# Fitting a minibinder to the helical surface of FliJ

A helical surface rich in charged residues poses an awkward chemical problem. Its polar groups are already well served by water, so a binder must replace the interactions it displaces while finding enough nonpolar surface to bury. The target here was the flagellar protein FliJ from Kordiimonadaceae, or possibly one domain of it, and the binder was an 82-residue helical miniprotein. All structures and changes in binding described here were computed, and none was measured.

Target sequence: MADLSGIIRFRKWELDEKRRELAVLFEERNAIEHRIELLDQEMLEQQSMKDSDIGSVTLGAYIEGARKKRAWLLEDMRKKDTDIEAKQEVVSDAFRELKTLEIAERRQQERARQEIARQEQAELDELGLQAYEKRLKE

Starting binder: VSEDDRERRRRRSEEEEIWALIRSLVRRVRETGSIKSARRAFYSALSKKSSSFSSRDAILKAIEEFEDRLWEIRQERERARR

Every mutation was made in the binder, and each mutant was compared with the template, the best design up to that point.

## 1. Ile59Trp

Ile59Trp gave a worse predicted binder. In the template, Ile59 on helix 3 packed against the target's Phe26. The mutant had no reliable pose, so its contacts could not be read, though the much larger indole ring may have been hard to accommodate. The starting design remained the template.

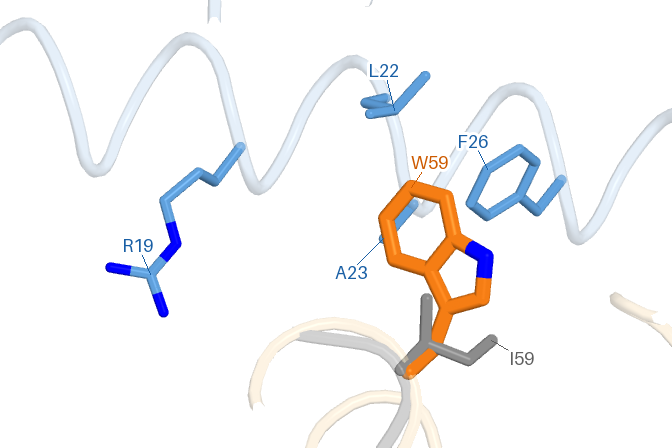
Ile59Trp laid onto the template's pose, with the old side chain in gray, the new one in orange and target Arg19, Leu22, Ala23 and Phe26 in blue. Only one of the repeated predictions is pictured each time, with dashes for its possible hydrogen bonds; a bond that most other predictions lack is treated as absent in the text.

## 2. Ile35Phe

The Ile35Phe mutant was predicted to bind the target better. Neither side chain at this helix 2 position made steady contact with FliJ, so any effect was probably indirect. Elsewhere, binder Trp71 gained packing on target Phe95, and binder Glu67 stopped packing on target Ser92. Binder Arg74 also lost contact with target Arg96, which may have eased repulsion between their positive charges. This mutant became the template.

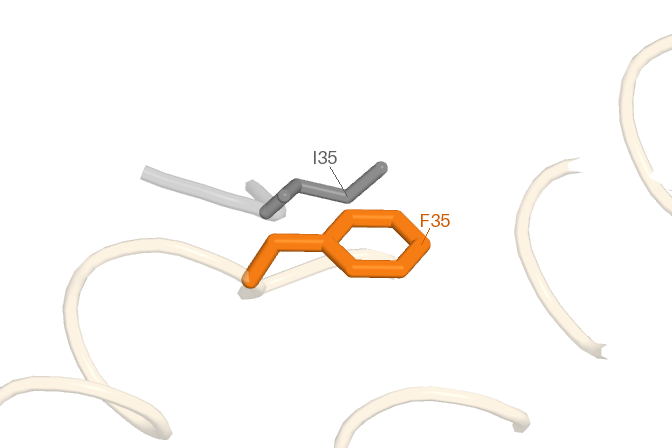
Ile35Phe, with no target residue close enough to be drawn.

## 3. Ser47Met and Lys48Tyr

With Ser47Met and Lys48Tyr, the binder was expected to bind far less strongly than the template. On helix 2, Ser47 had packed on target Phe26 and formed a backbone hydrogen bond with target Asn30, while Lys48 only grazed the target's Arg29 and Asn30. The mutant could not be placed with confidence, and neither mutation could be blamed individually. Both were dropped.

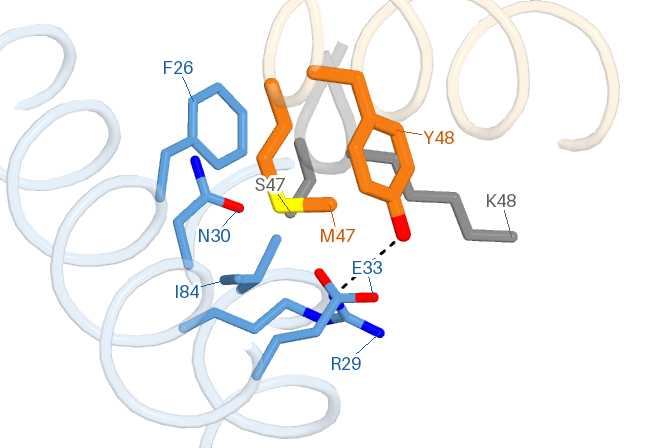
Ser47Met and Lys48Tyr near target Phe26, Arg29 and Asn30.

## 4. Tyr43His and Ile63Met

For Tyr43His with Ile63Met, predicted binding deteriorated. Tyr43 on helix 2 had packed on target Leu22 and Gln88. Histidine lost Leu22, kept Gln88 and added hydrogen bonds with Ser92 and, through the backbone, Gln88. On helix 3, methionine exchanged Ile63's contact with target Arg19 for Leu22, Gln88 and Val91.

Salt bridges appeared from binder Glu64 and Glu67 to target Arg19 and Arg96, respectively. However, binder Leu46 left target Phe26, and binder Trp71 left target Phe95 and Arg96. The new polar contacts perhaps failed to repay that lost packing, and the template was kept.

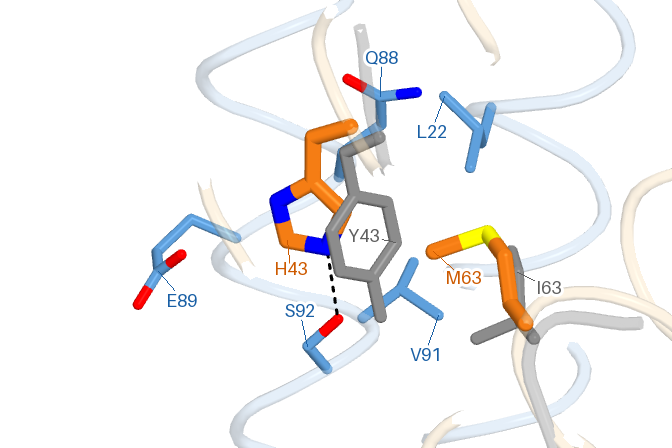
Tyr43His and Ile63Met, with the old binder laid onto the new pose, near target Leu22, Gln88, Val91 and Ser92.

## 5. Ile63Leu and Trp71Leu

Against Ile63Leu with Trp71Leu, the template remained by far the better predicted binder. On helix 3, Ile63 had rested on target Arg19, and Trp71 had spread across target Phe95, Arg96, Lys99 and Ile103. No dependable pose emerged. Leucine offers much less surface than tryptophan, a plausible cause, although the pairing left this unproven.

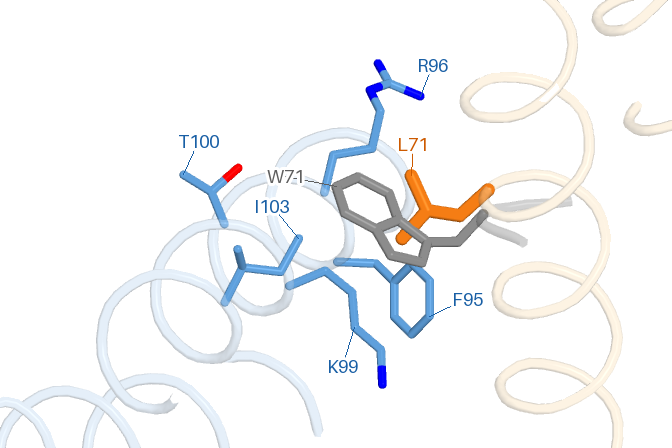
Trp71Leu near target Phe95, Arg96, Lys99 and Ile103.

## 6. Ser50Leu and Ile59Leu

Ser50Leu with Ile59Leu made a far worse binder in the prediction. Ser50 on helix 2 and Ile59 on helix 3 had both packed on target Phe26, with the serine also hydrogen bonding to target Asn30. The mutant's placement was uncertain. Added bulk at 50 or altered branching at 59 could have spoiled the fit, and neither was kept.

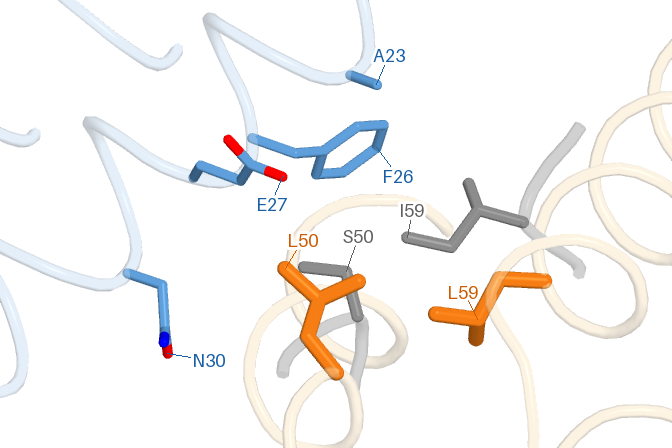
Ser50Leu and Ile59Leu near target Ala23, Phe26, Glu27 and Asn30.

## 7. Glu15Ala

The Glu15Ala mutant was computed to bind the target worse and was set aside. Glu15 sat on helix 1 with no steady target contact, yet the mutant lacked a convincing pose. The contacts did not explain this result.

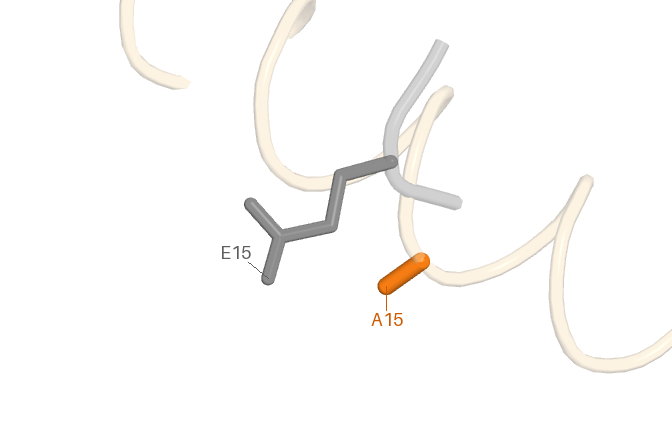
Glu15Ala, with no target residue near enough to appear.

## 8. Ser50Arg

Ser50Arg was modelled as binding far less strongly than the template, which was retained. A long, charged side chain replaced the small serine that had fitted against target Phe26 and Asn30, and no trustworthy pose was found. Since this mutation stood alone, it strengthened the suspicion that position 50 had little room.

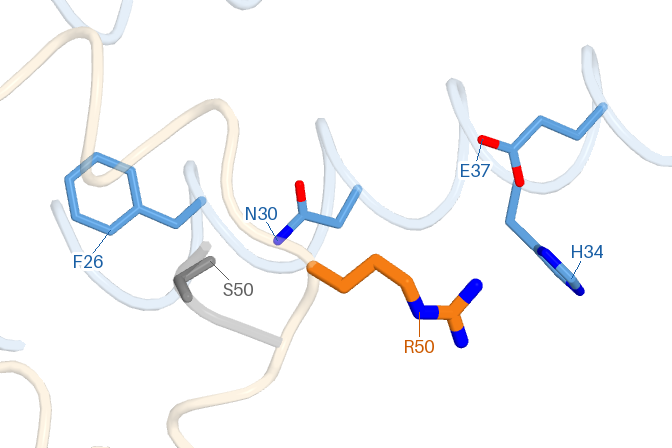
Ser50Arg laid onto the template's pose, near target Phe26, Asn30, His34 and Glu37.

## 9. Leu46Gln and Asp68Trp

With Leu46Gln and Asp68Trp, predicted binding deteriorated sharply. Leu46 on helix 2 had packed on target Phe26, while Asp68 on helix 3 had touched target Phe95 and formed a salt bridge with Lys99. The mutant had no settled pose. One mutation made a hydrophobic contact residue polar, and the other swapped a paired charge for a bulky ring. Either might have been costly, and both were discarded.

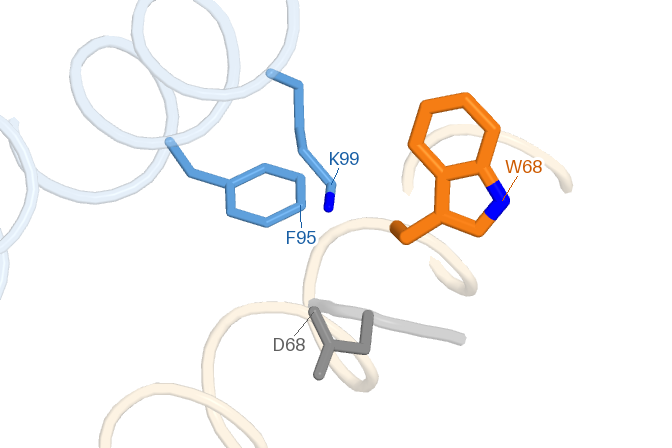
Asp68Trp near target Phe95 and Lys99.

## 10. Leu60Val and Glu67Gln

Once Leu60Val and Glu67Gln were introduced, the template was far outperformed in predicted binding. Both positions lay on helix 3. Valine kept leucine's packing on target Arg19 and Arg20. Glutamine still packed on target Phe95, but hydrogen bonded to Arg19 where glutamate had bonded to Ser92.

Nearby, binder Asp57 gained a salt bridge with target Arg20, and binder Arg56 and Ile59 gained packing on target Val24 and Ala23, respectively. Binder Trp71 lost its contact with target Arg96. The shorter valine and neutral amide may together have let the helix seat better, though their shares could not be separated. This mutant became the template.

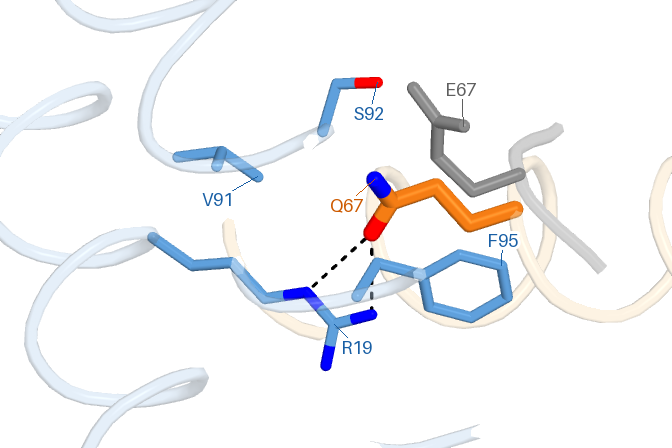
Glu67Gln near target Arg19, Val91, Ser92 and Phe95.

## 11. Tyr43Trp

Tyr43Trp brought essentially no change in predicted binding and was not adopted. Tryptophan packed on target Leu22 and Gln88 just as tyrosine had, suggesting that this helix 2 position accepted a larger aromatic ring without profiting from it.

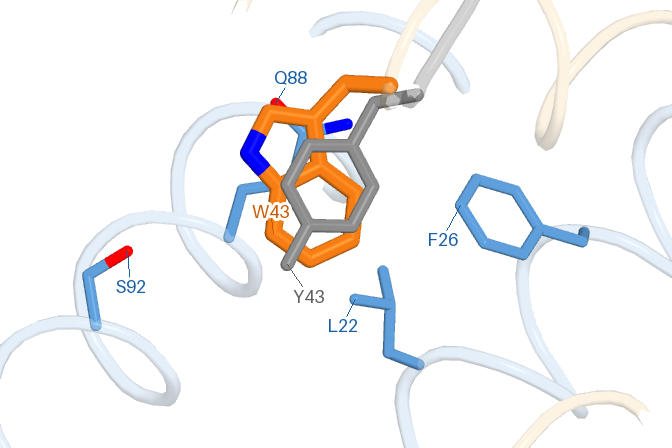
Tyr43Trp near target Leu22, Phe26, Gln88 and Ser92.

## 12. Glu64Thr

The Glu64Thr mutant was expected to bind about as well as the template. Glu64 on helix 3 had packed on target Arg19 while lying near the like charge of target Asp16. Threonine removed that apparent repulsion, kept the packing and hydrogen bonded to Arg19. Binder Tyr43 also reached target Phe26. These attractive contacts did not translate into a predicted gain, so the template stayed.

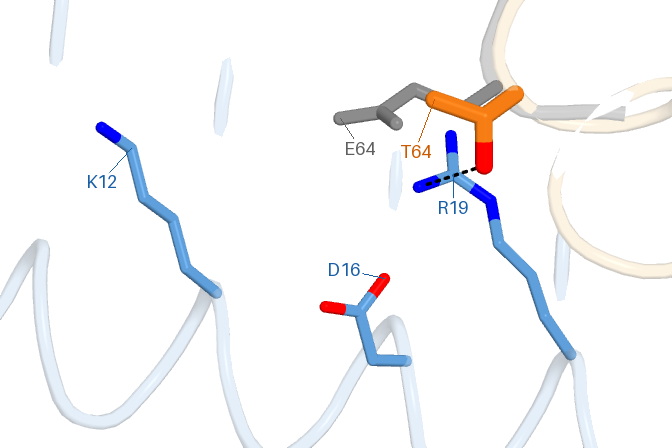
Glu64Thr near target Lys12, Asp16 and Arg19.

## 13. Glu64Thr and Gln75Glu

Combining Glu64Thr with Gln75Glu gave a mutant predicted to bind about as strongly as the template. Threonine again hydrogen bonded to target Arg19. Further along helix 3, Gln75 had made no steady contact, whereas glutamate formed a salt bridge with target Arg106. The bridge between binder Asp68 and target Lys99 disappeared, perhaps cancelling the benefit. Neither mutation was retained.

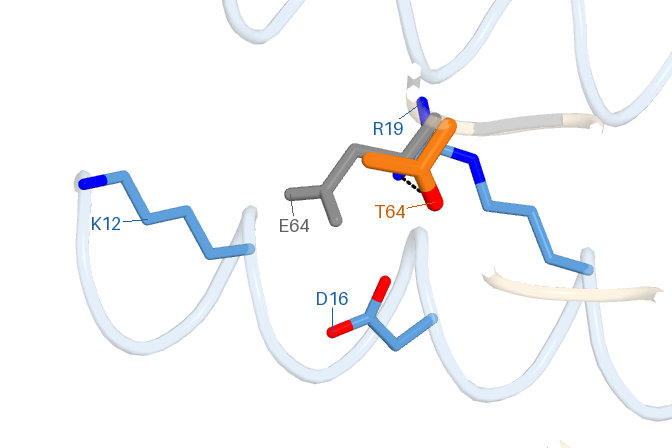
Glu64Thr in the double mutant, near target Lys12, Asp16 and Arg19.

## 14. Ser47Arg and Val60Ala

For Ser47Arg with Val60Ala, predicted binding held steady. At 47, arginine kept the packing on target Phe26, added packing on Arg29 and hydrogen bonded to Gln88, in place of the backbone bond with Asn30. At 60, alanine still touched target Arg19 and Arg20.

Among other shifts, binder Arg39 gained a salt bridge with target Glu89, while binder Ser50 and Asp68 lost their polar links to target Asn30 and Lys99. Gains and losses appeared to balance, and the template was unchanged. Position 47 evidently could hold a long side chain, so length alone was a poor explanation for mutant 3.

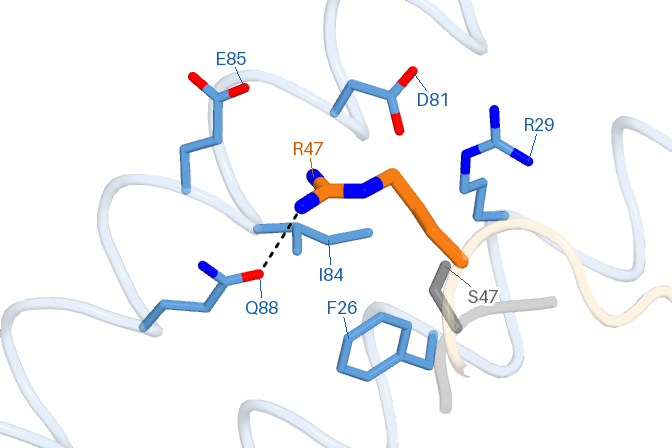
Ser47Arg near target Phe26, Arg29, Ile84 and Gln88.

## 15. Gln67Leu

Set against Gln67Leu, the template was predicted to be much the better binder and was kept. Leucine preserved the packing on target Phe95 but could not hydrogen bond to Arg19. Binder Glu64 no longer lay close to target Asp16, which did not compensate. Because the mutation was isolated, it suggested that glutamine's polar tip mattered here, perhaps because covering an arginine without supplying a partner is costly.

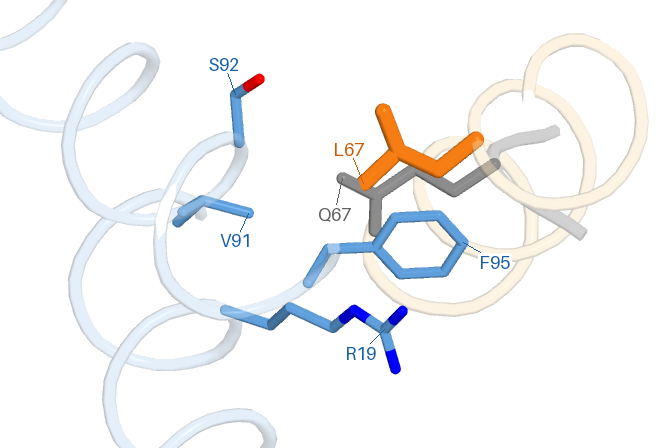
Gln67Leu near target Arg19, Val91, Ser92 and Phe95.

## 16. Ser50Ala and Glu64Ile

Ser50Ala with Glu64Ile produced no real change in computed binding and was not carried forward. Alanine packed on target Phe26 and Glu27 but lost serine's hydrogen bond to Asn30, which instead formed a backbone bond with binder Ser51. Isoleucine kept the packing on target Arg19 without a charge near Asp16. Binder Tyr43 shifted from target Leu22 to Phe26, and binder Ile59 reached target Glu27. Alongside mutants 6 and 8, this suggested that small size mattered more at position 50 than the hydroxyl did.

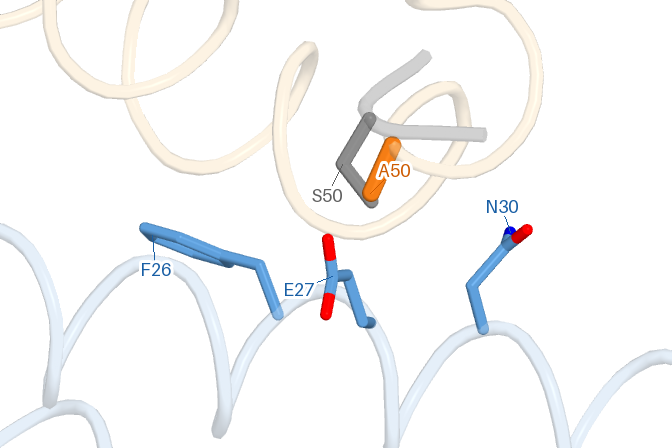
Ser50Ala near target Phe26, Glu27 and Asn30.

## 17. Arg39Glu

The Arg39Glu mutant was predicted to bind about the same, leaving the template in place. Arg39 on helix 2 had hydrogen bonded to target Ser92 in the starting design, but had no steady contact in this template. Glutamate made none either, which probably explained why reversing the charge mattered so little.

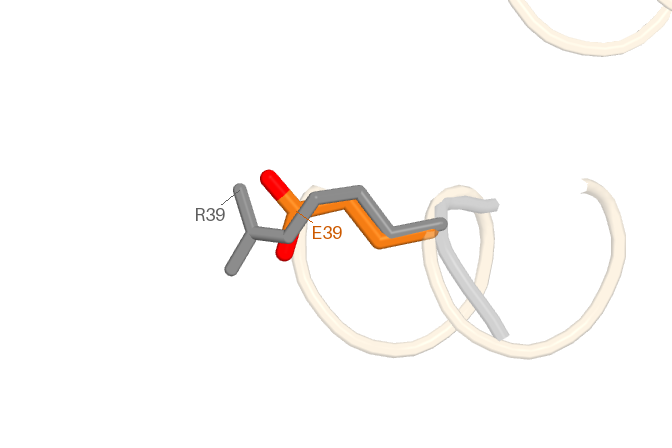
Arg39Glu, with no target residue close enough to be shown.

## 18. Ser51Pro

Ser51Pro was modelled as binding about as strongly as the template and was not taken up. Ser51 on helix 2 had only brushed target Asn30, whereas proline packed against it. Proline often disrupts helices, but it seemed tolerated at this edge of the interface.

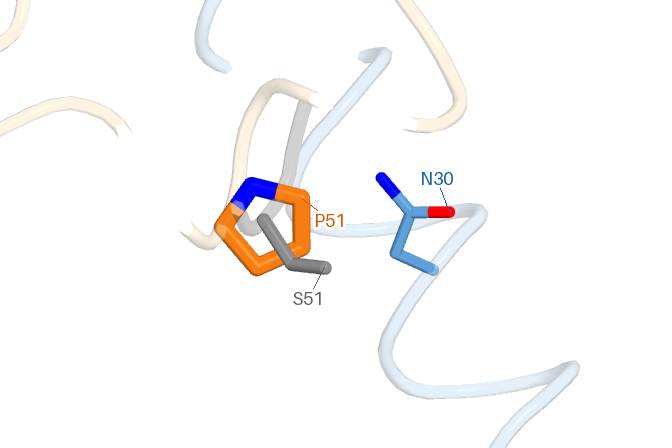
Ser51Pro beside target Asn30.

## 19. Ile63Val

With Ile63Val, predicted binding stayed level. Ile63 on helix 3 had packed on target Arg19 and Leu22, and the shorter valine kept only Arg19. Binder Val60 gained contact with target Asp16. Losing a methyl group apparently cost little, and the template stood.

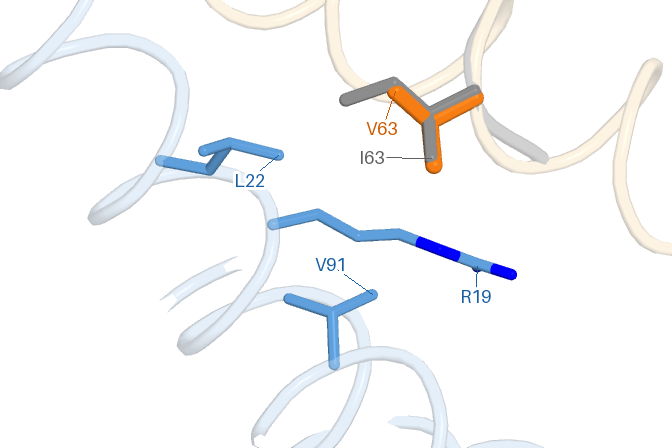
Ile63Val near target Arg19, Leu22 and Val91.

## The best design and what FliJ asks of a binder

The best design was mutant 10, carrying Ile35Phe, Leu60Val and Glu67Gln. It had a confidently modelled interface and was predicted to bind far better than the starting design.

Final binder: VSEDDRERRRRRSEEEEIWALIRSLVRRVRETGSFKSARRAFYSALSKKSSSFSSRDAIVKAIEEFQDRLWEIRQERERARR

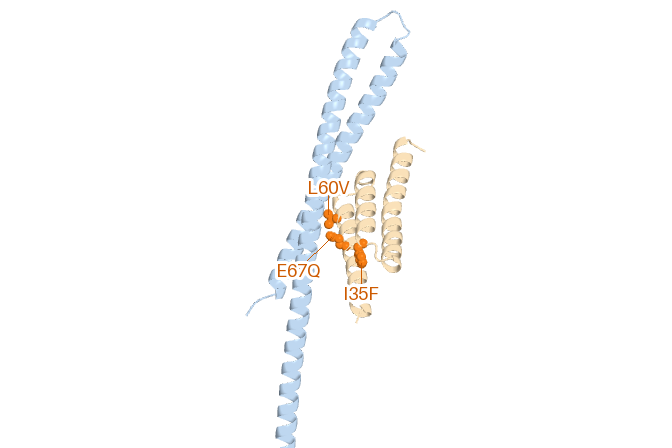
The final complex, with the target in pale blue, the binder in pale orange and side chains that differ from the start as orange spheres.

The predictions favored close packing around the target's two phenylalanines, with polar partners along the surface between them. Binder Leu46, Ser47 and Ser50 gathered around target Phe26, and position 50 appeared to need a small residue, serine or alanine. Next to this patch, tyrosine or tryptophan at binder position 43 covered target Leu22 and Gln88. At the other end, binder Trp71 lay across target Phe95, Lys99 and Ile103, although its importance was never tested alone.

Along helix 3, the models favored compact aliphatic residues: isoleucine at 59, valine or alanine at 60, and isoleucine or valine at 63. The clearest polar preference was for glutamine at 67, which hydrogen bonded to target Arg19 while packing on Phe95. Binder Arg56, Asp57 and Asp68 supplied opposite charges for target Glu27, Arg20 and Lys99. Away from the interface, phenylalanine was preferred to isoleucine at binder position 35.

Binder positions 39, 51 and 64 tolerated the substitutions tried, and adding a salt bridge or hydrogen bond was no guarantee of better predicted binding. The predictions argued against bulky residues at 50 and 59, alanine at 15, and replacing the amide at 67 with a purely hydrophobic side chain.